# Redesigning a minibinder against a clostridial DGC domain protein

Target, a DGC domain protein from Clostridia (possibly one domain of it): MFENNKSVLCLVTCPGGSNVSLLAYKAATLLEKEGNGKFVRLGGEQFKEKDLKRLADAAKYAKQWVLIEGCIKGCGKKVLDGAGIEVDKHFLVTSLGIERENKIDYTDEELEQVLTAIKAMLD

Starting binder, 92 residues: PELSDELEEAMVELLRRPLTPGDEGPLRELRRLADRALASAAAIAPRRSAHDQREMRRQASRLIAAARRGPEAFLDALDTFDWMLQNFGFFQ

Predicted complex (target, then binder):
Amino acid sequence: MFENNKSVLCLVTCPGGSNVSLLAYKAATLLEKEGNGKFVRLGGEQFKEKDLKRLADAAKYAKQWVLIEGCIKGCGKKVLDGAGIEVDKHFLVTSLGIERENKIDYTDEELEQVLTAIKAMLD
Amino acid sequence: PELSDELEEAMVELLRRPLTPGDEGPLRELRRLADRALASAAAIAPRRSAHDQREMRRQASRLIAAARRGPEAFLDALDTFDWMLQNFGFFQ
């Protein structure tokens, strides 16, 4: 009964509040459901202390860190840097040409596009 | 501090068993919990635009509608609702 932690992949998304941030969040949720990693959910700026504890707990078993961010501002990168975590793979939802908007909506096509791109990055 | 986690657990527990015709109690309680979460978020967050407030109220309605459709739709809507409470409307 020996566990190999080489495949334990932790997913983190940016704490942003836009459609592209929601897409990143949903993609991470689906990747976790499919067994592609453990989604370490962050609560954002007002929950920084709690977020650092969640990251520290995950760091005990994480072998790879994947950061899925909505846009180029890199807000999630700052959080992980502050926790001393080196990002192994970094994906931006806006890199697919999806425009950032202040809304809580996205299309199924946008989500599928994001999910497909992330899976290709992970291979 | 842990409101969204406690709220999520309470909502899941309310719908752990299948909804039955004529028993709207679980959905009324779900609505009450969602409304309290929105009120709490409004009380602790910076001023939100009218647009942001409308989007948040719409998500509460979507949560109730999803609960009527079934557990998979409910859990997806709940995940979005939880994300919203923590992330949407907390910037100027």

The site includes a target helix bearing L22, Y25 and K26, a glycine-rich loop around G17, and a loop carrying I104 and D105. The binder's fourth helix lies against the target helix, its third meets the I104 loop, and its first reaches target K50.

All structures are computed, and each effect comes from comparing predicted interfaces, with nothing measured. Each step alters the working design, the best so far, and its substitutions are dropped unless said to be kept.

## Step 1: W83F

Binder W83 rests against target G17, S21, L22, Y25 and I104. What does a smaller aromatic ring do here?

Prediction: It is strongly disfavored by the calculation. F83 keeps target S21, L22 and Y25 but misses G17 and I104, so it probably fills the space less completely.

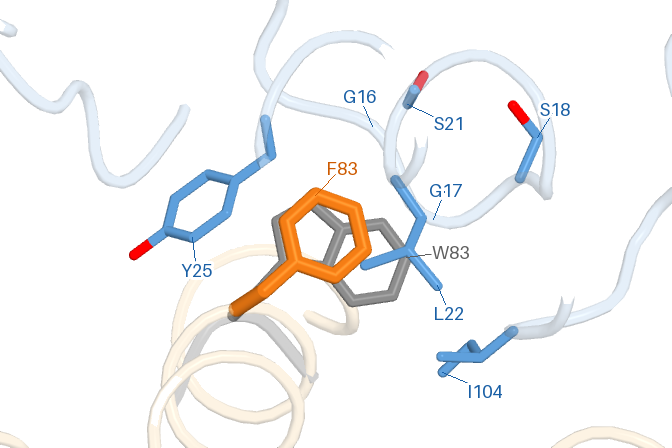
W83F near target L22, Y25 and I104, with the old side chain gray, the new orange and target residues blue. Only one of the repeated predictions is pictured each time, with dashes for its possible hydrogen bonds; the text counts only contacts that most of the models share.

## Step 2: D79N/D82Y/W83F

Binder D79 hydrogen-bonds to target Y25 and pairs with K26, while binder D82 has no steady partner. What if both change along with the widely packed W83?

Prediction: Predicted affinity is much higher, and this becomes the working design. N79 keeps the bond to target Y25 without the salt bridge, and Y82 only grazes that ring. The binder shifts, bringing its E8 and V12 against target R41. Since W83F alone is disfavored, the gain presumably needs at least one of its companions.

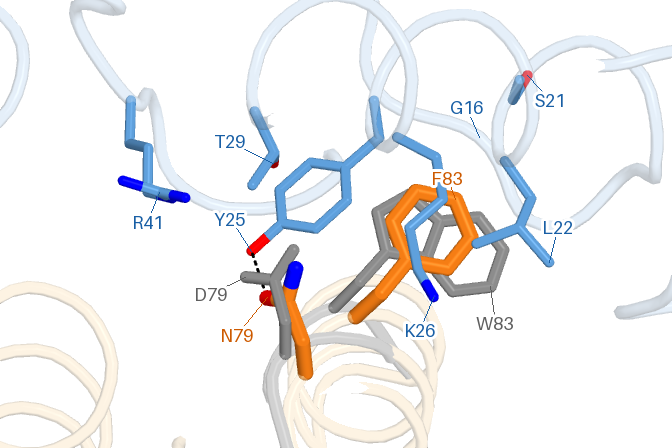
W83F and D79N beside target L22, Y25 and K26.

## Step 3: E8D/N79F/F88H

Binder E8 meets target R41 and R54, N79 bonds to target Y25, and F88 leans on target I104. How does replacing all three fare?

Prediction: The predicted effect is strongly negative. D8 pairs with both arginines and H88 bonds to the backbone of target G17, but F79 cannot keep the bond to target Y25. That loss may contribute, though no substitution is isolated.

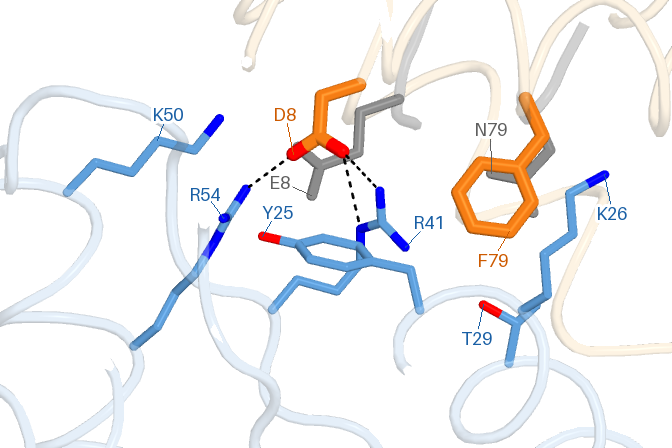
N79F and E8D with target Y25, T29, R41 and R54.

## Step 4: E55M/N79L/F83V

Binder E55 bonds to the backbone of target I104, and N79 and F83 both touch target Y25. Do three nonaromatic, hydrophobic side chains suit these places?

Prediction: The set is predicted to impair binding. M55 has no steady contact, L79 packs without a hydrogen bond, and V83 reaches only target L22. Lost bonds and thinner packing could both matter.

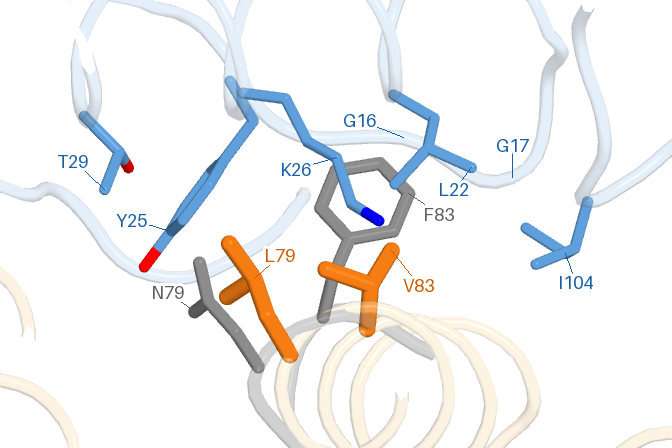
F83V and N79L near target L22, Y25 and T29.

## Step 5: E55R

Binder E55 holds the target backbone at I104, next to acidic D105. What follows from reversing its charge?

Prediction: Predicted affinity is much lower. R55 lies against target I104 without pairing with D105, and the binder moves, losing first-helix contacts with target R41 and T29. The longer side chain may not fit the earlier arrangement.

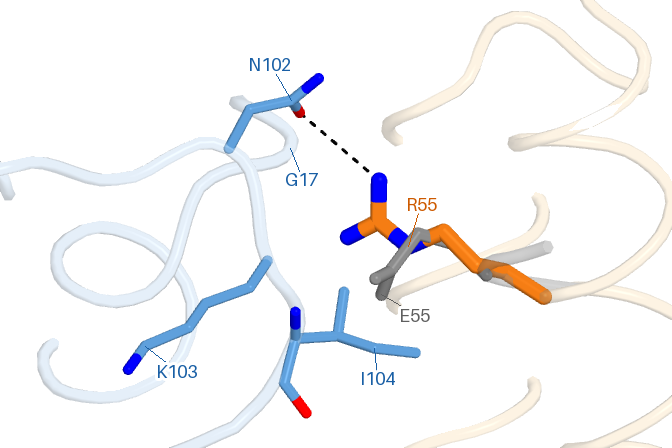
E55R beside target N102, K103 and I104.

## Step 6: R62V

Binder R62 forms a salt bridge with target D105. How does valine compare?

Prediction: The calculation strongly disfavors it. V62 has no lasting contact, and neighboring binder residues lose some of their hold on the same loop. Reaching target D105 seems to take a long, positive side chain.

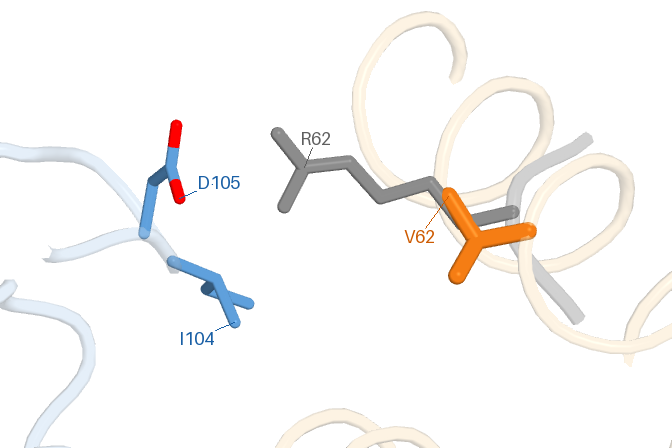
R62V with target I104 and D105.

## Step 7: N79H

Binder N79 both touches and hydrogen-bonds to target Y25. Can another polar residue take its place?

Prediction: Histidine is predicted to impair binding greatly. It contacts target Y25 and T29 but makes no hydrogen bond, suggesting that the size and geometry of the small amide matter beyond polarity.

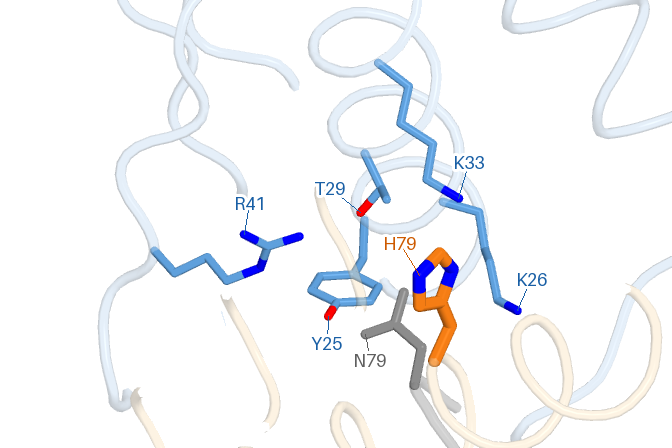
N79H among target Y25, K26 and T29.

## Step 8: N79D/T80D/Q86N

Binder N79 bonds to target Y25, T80 touches target L22 and bonds to K26, and Q86 skims the target's G43 loop. What do two acids and a shorter amide bring?

Prediction: The predicted effect is strongly negative. Both acids pair with target K26, and N86 bonds to the loop backbone, yet D80 gives up target L22. Stripping water from adjacent charges may cost more than the new bonds repay.

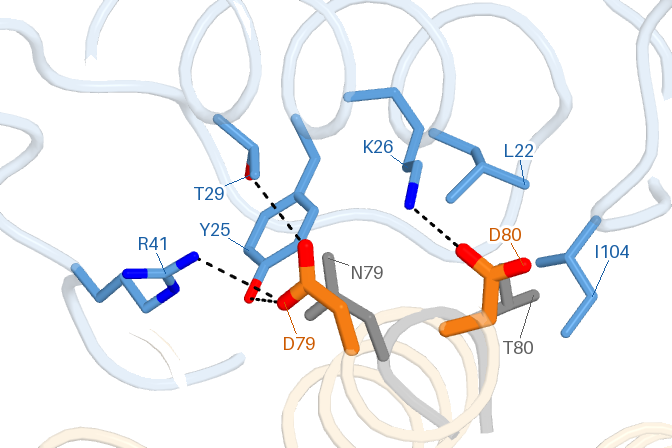
N79D and T80D near target L22, Y25, K26 and R41.

## Step 9: Y82L

Binder Y82 lightly brushes target Y25. Does its ring matter?

Prediction: Predicted affinity is about the same, and Y82 stays. Leucine makes the same marginal contact, so an aromatic ring appears unnecessary here.

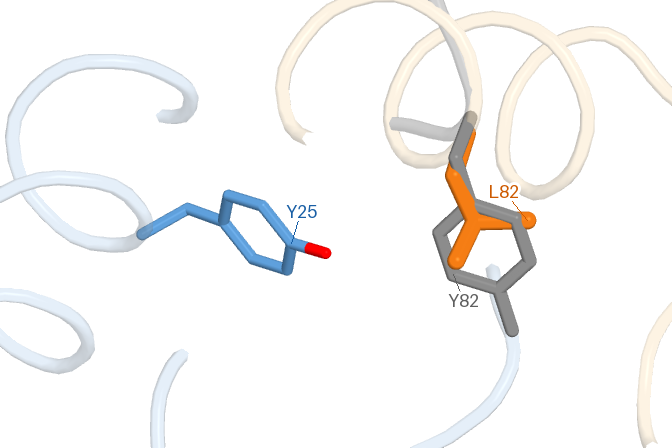
Y82L beside target Y25.

## Step 10: D52P

Binder D52, in the third helix, has no steady target contact in the working design. What does proline do there?

Prediction: It is favored by the calculation and joins the working design. P52 has no steady partner either, but binder E55 and F83 now pack against target I104, and F88 against target G17. Proline's rigidity may adjust how the helix sits; direct contacts do not explain the gain.

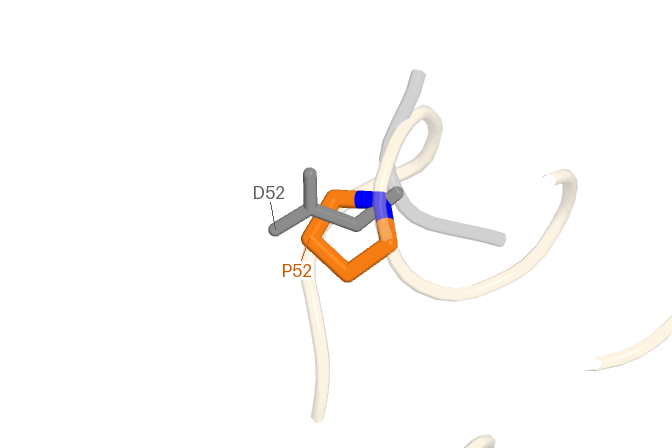
D52P, with no target residue near enough to draw.

## Step 11: H51F

Binder H51 lies against target N102. What if its ring becomes nonpolar?

Prediction: The predicted effect is neutral, so H51 remains. F51 touches the same residue, suggesting that either ring can supply this packing.

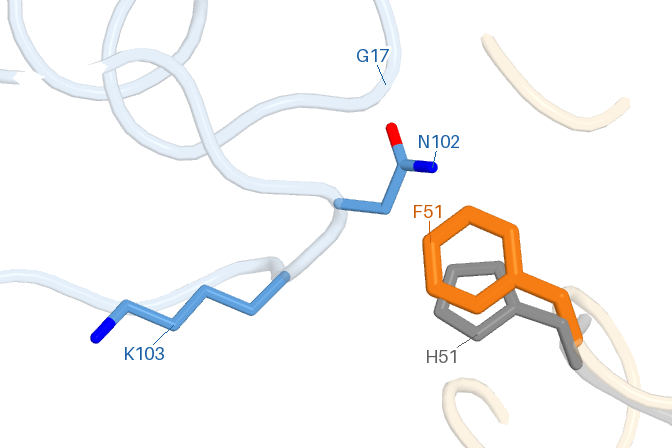
H51F near target G17, N102 and K103.

## Step 12: R17L/Q59F/Y82W

Binder R17 and Y82 graze target K33 and Y25 respectively, while binder Q59 touches target I104 and bonds to its backbone. How do three more hydrophobic residues fare?

Prediction: They are strongly disfavored by the calculation, which finds no reliable placement for the binder. Phenylalanine cannot make the side-chain bond of Q59, but there are no dependable contacts to identify the cause.

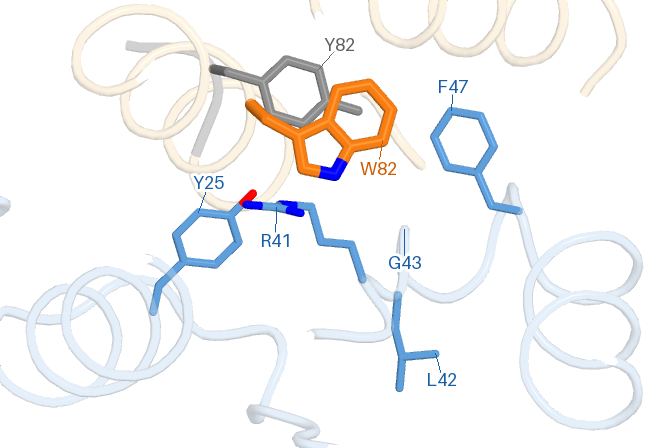
Y82W with target Y25, R41 and F47.

## Step 13: R16D

Binder R16 rests on target E32, close to the like charge of target K38. Does an acid suit this spot?

Prediction: Predicted affinity is far lower. D16 pairs with target R41, but the binder shifts, losing its E8 bridge to target R54 and contacts with target T29. The new attraction may draw it out of a better overall fit.

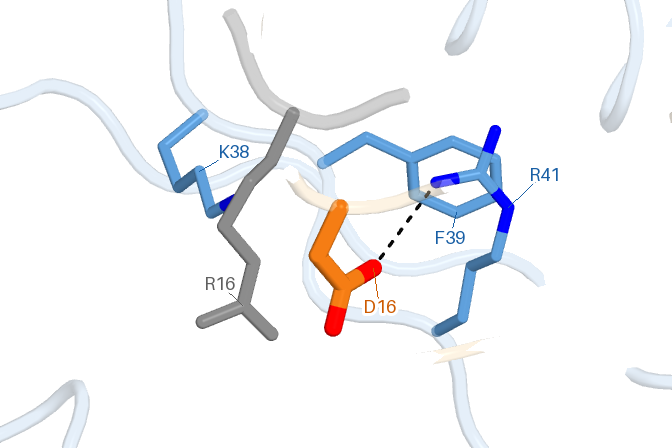
R16D near target K38, F39 and R41, with the old binder laid onto the new pose.

## Step 14: E8K/D76W/F83I

Binder E8 pairs with target K50 and R54, D76 pairs with target K26, and F83 nestles among target L22, Y25 and I104. What happens when all three change?

Prediction: The predicted effect is strongly negative, and the binding arrangement is uncertain. Removing two acids that face positive residues is a plausible cause, as is losing the ring.

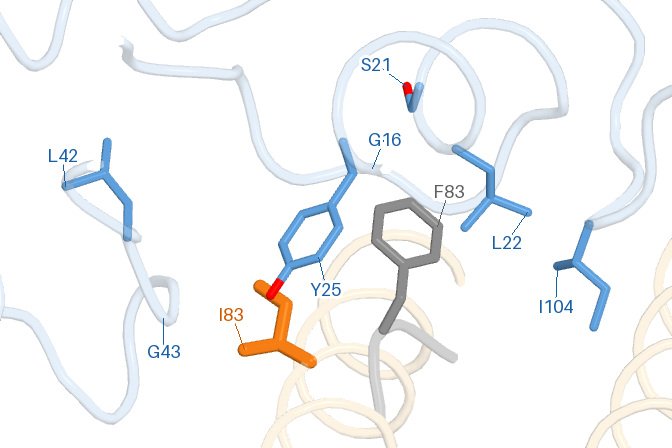
F83I among target L22, Y25 and I104.

## Step 15: R62K/N79L/F83L

Binder R62 pairs with target D105, N79 bonds to target Y25 and T29, and F83 spans the target helix and I104. Will lysine and two leucines serve?

Prediction: Together they are predicted to impair binding. K62 scarcely reaches target D105, L79 loses both hydrogen bonds, and L83 touches only target P15 and Y25. Similar charge or hydrophobicity may not make up for a different shape.

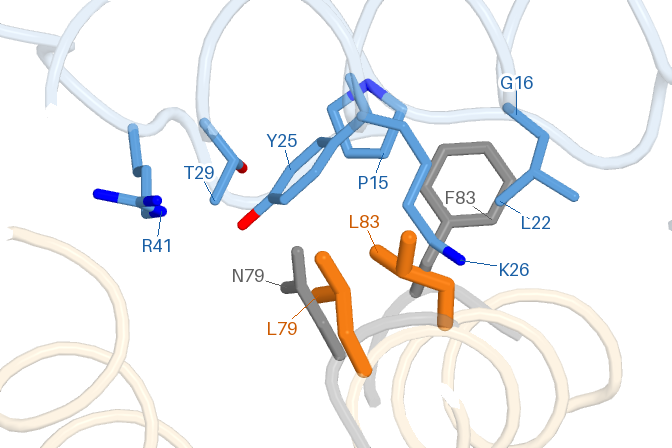
F83L and N79L near target P15, Y25 and T29.

## Step 16: D5E

Binder D5 makes a salt bridge with target K50. Does a longer acid make a difference?

Prediction: Predicted affinity is essentially unchanged, and D5 is retained. E5 forms the same bridge, perhaps because the flexible lysine accommodates either length.

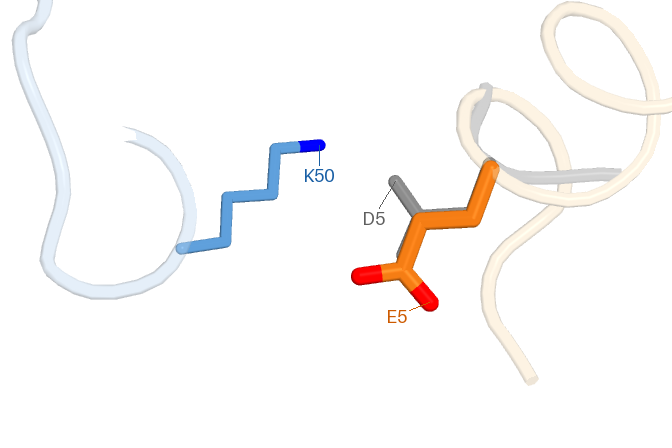
D5E facing target K50.

## Step 17: N79Q/T80L/F88L

Binder N79 bonds to target Y25 and T29, T80 bonds to target K26, and F88 covers target G17 and I104. What comes of a longer amide and two leucines?

Prediction: The calculation strongly disfavors the combination. Q79 merely touches target T29, L80 target L22, and L88 target I104. The missing hydrogen bonds and reduced packing probably share the cost.

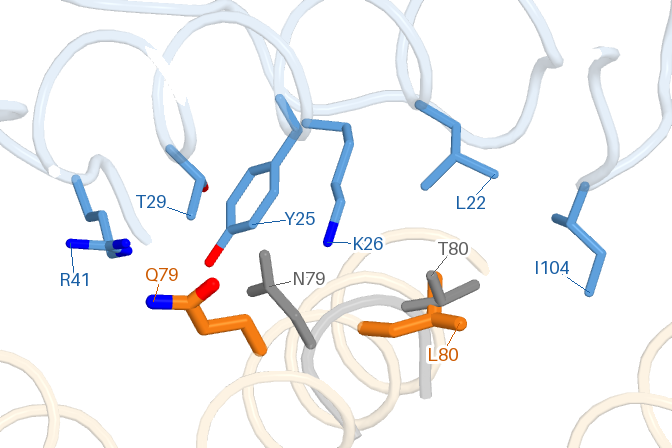
N79Q and T80L beside target L22, Y25, K26 and T29.

## Step 18: L15F/R16H/E72D

Binder L15 and R16 lie against target T29 and E32 respectively, and binder E72 pairs with target K33. How does this patch respond to reshaping?

Prediction: Predicted affinity is much lower, with no trustworthy model of the complex. Crowding by F15 or the shorter reach of D72 could contribute, but neither can be checked against contacts.

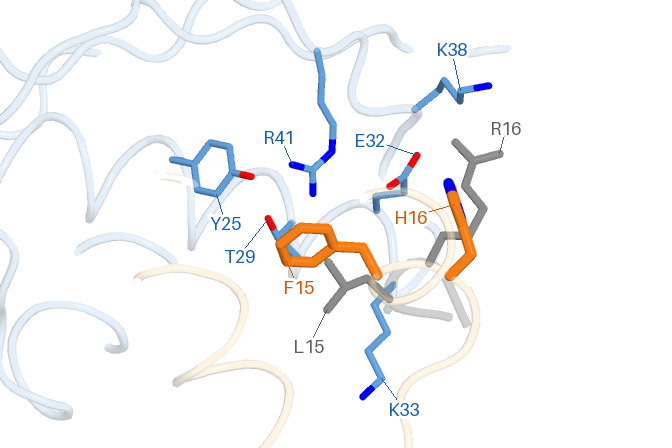
L15F and R16H near target T29, E32 and K38, with the variant laid onto the earlier design's pose.

## Step 19: E55F/D76W/F83L

Binder E55 and F83 both contact target I104, and binder D76 pairs with target K26. What if the acids become aromatic and the ring becomes leucine?

Prediction: This is predicted to impair binding severely, and the binder cannot be placed with confidence. Step 14 also contains D76W and ends the same way, but both replace F83 too, so the cause remains open.

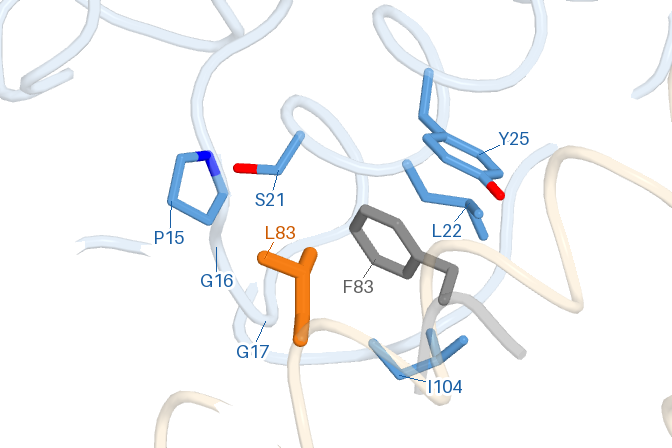
F83L near target L22, Y25 and I104, with the variant laid onto the earlier design's pose.

## What the predictions favor

The best design is D52P/D79N/D82Y/W83F, from steps 2 and 10, with predicted affinity far higher than at the start.

Its sequence: PELSDELEEAMVELLRRPLTPGDEGPLRELRRLADRALASAAAIAPRRSAHPQREMRRQASRLIAAARRGPEAFLDALNTFYFMLQNFGFFQ

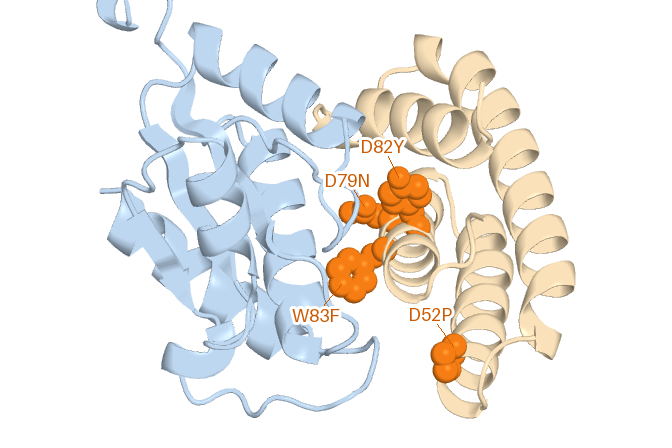
The final complex, with the target pale blue, the binder pale orange and side chains differing from the start as orange spheres.

Along the binder's fourth helix, the predictions favor aromatic packing beside small, neutral hydrogen-bonding residues. F83 sits among target L22, Y25 and I104, and F88 covers target G17 and I104, though F83 is favored over tryptophan only in company with D79N/D82Y. N79 bonds to target Y25 and T29, and T80 to target K26. Every replacement of N79 is disfavored, although only histidine is tried alone.

On the third helix, the calculation prefers E55 at target I104 and R62 at target D105, with binder R58 and Q59 also holding that loop and P52 apparently helping indirectly. Around this core, binder acids D5, E8, E72 and D76 meet the target's positive side chains. Binder positions 5, 51 and 82 tolerate the alternatives tried.

The predictions argue against reversing charge at binder positions 16 and 55 or putting valine at 62. Less directly, they argue against aliphatic residues at 83, tryptophan at 76 and adjacent acids at 79 and 80. An added salt bridge is no assurance of a predicted gain when packing or the binder's placement changes with it.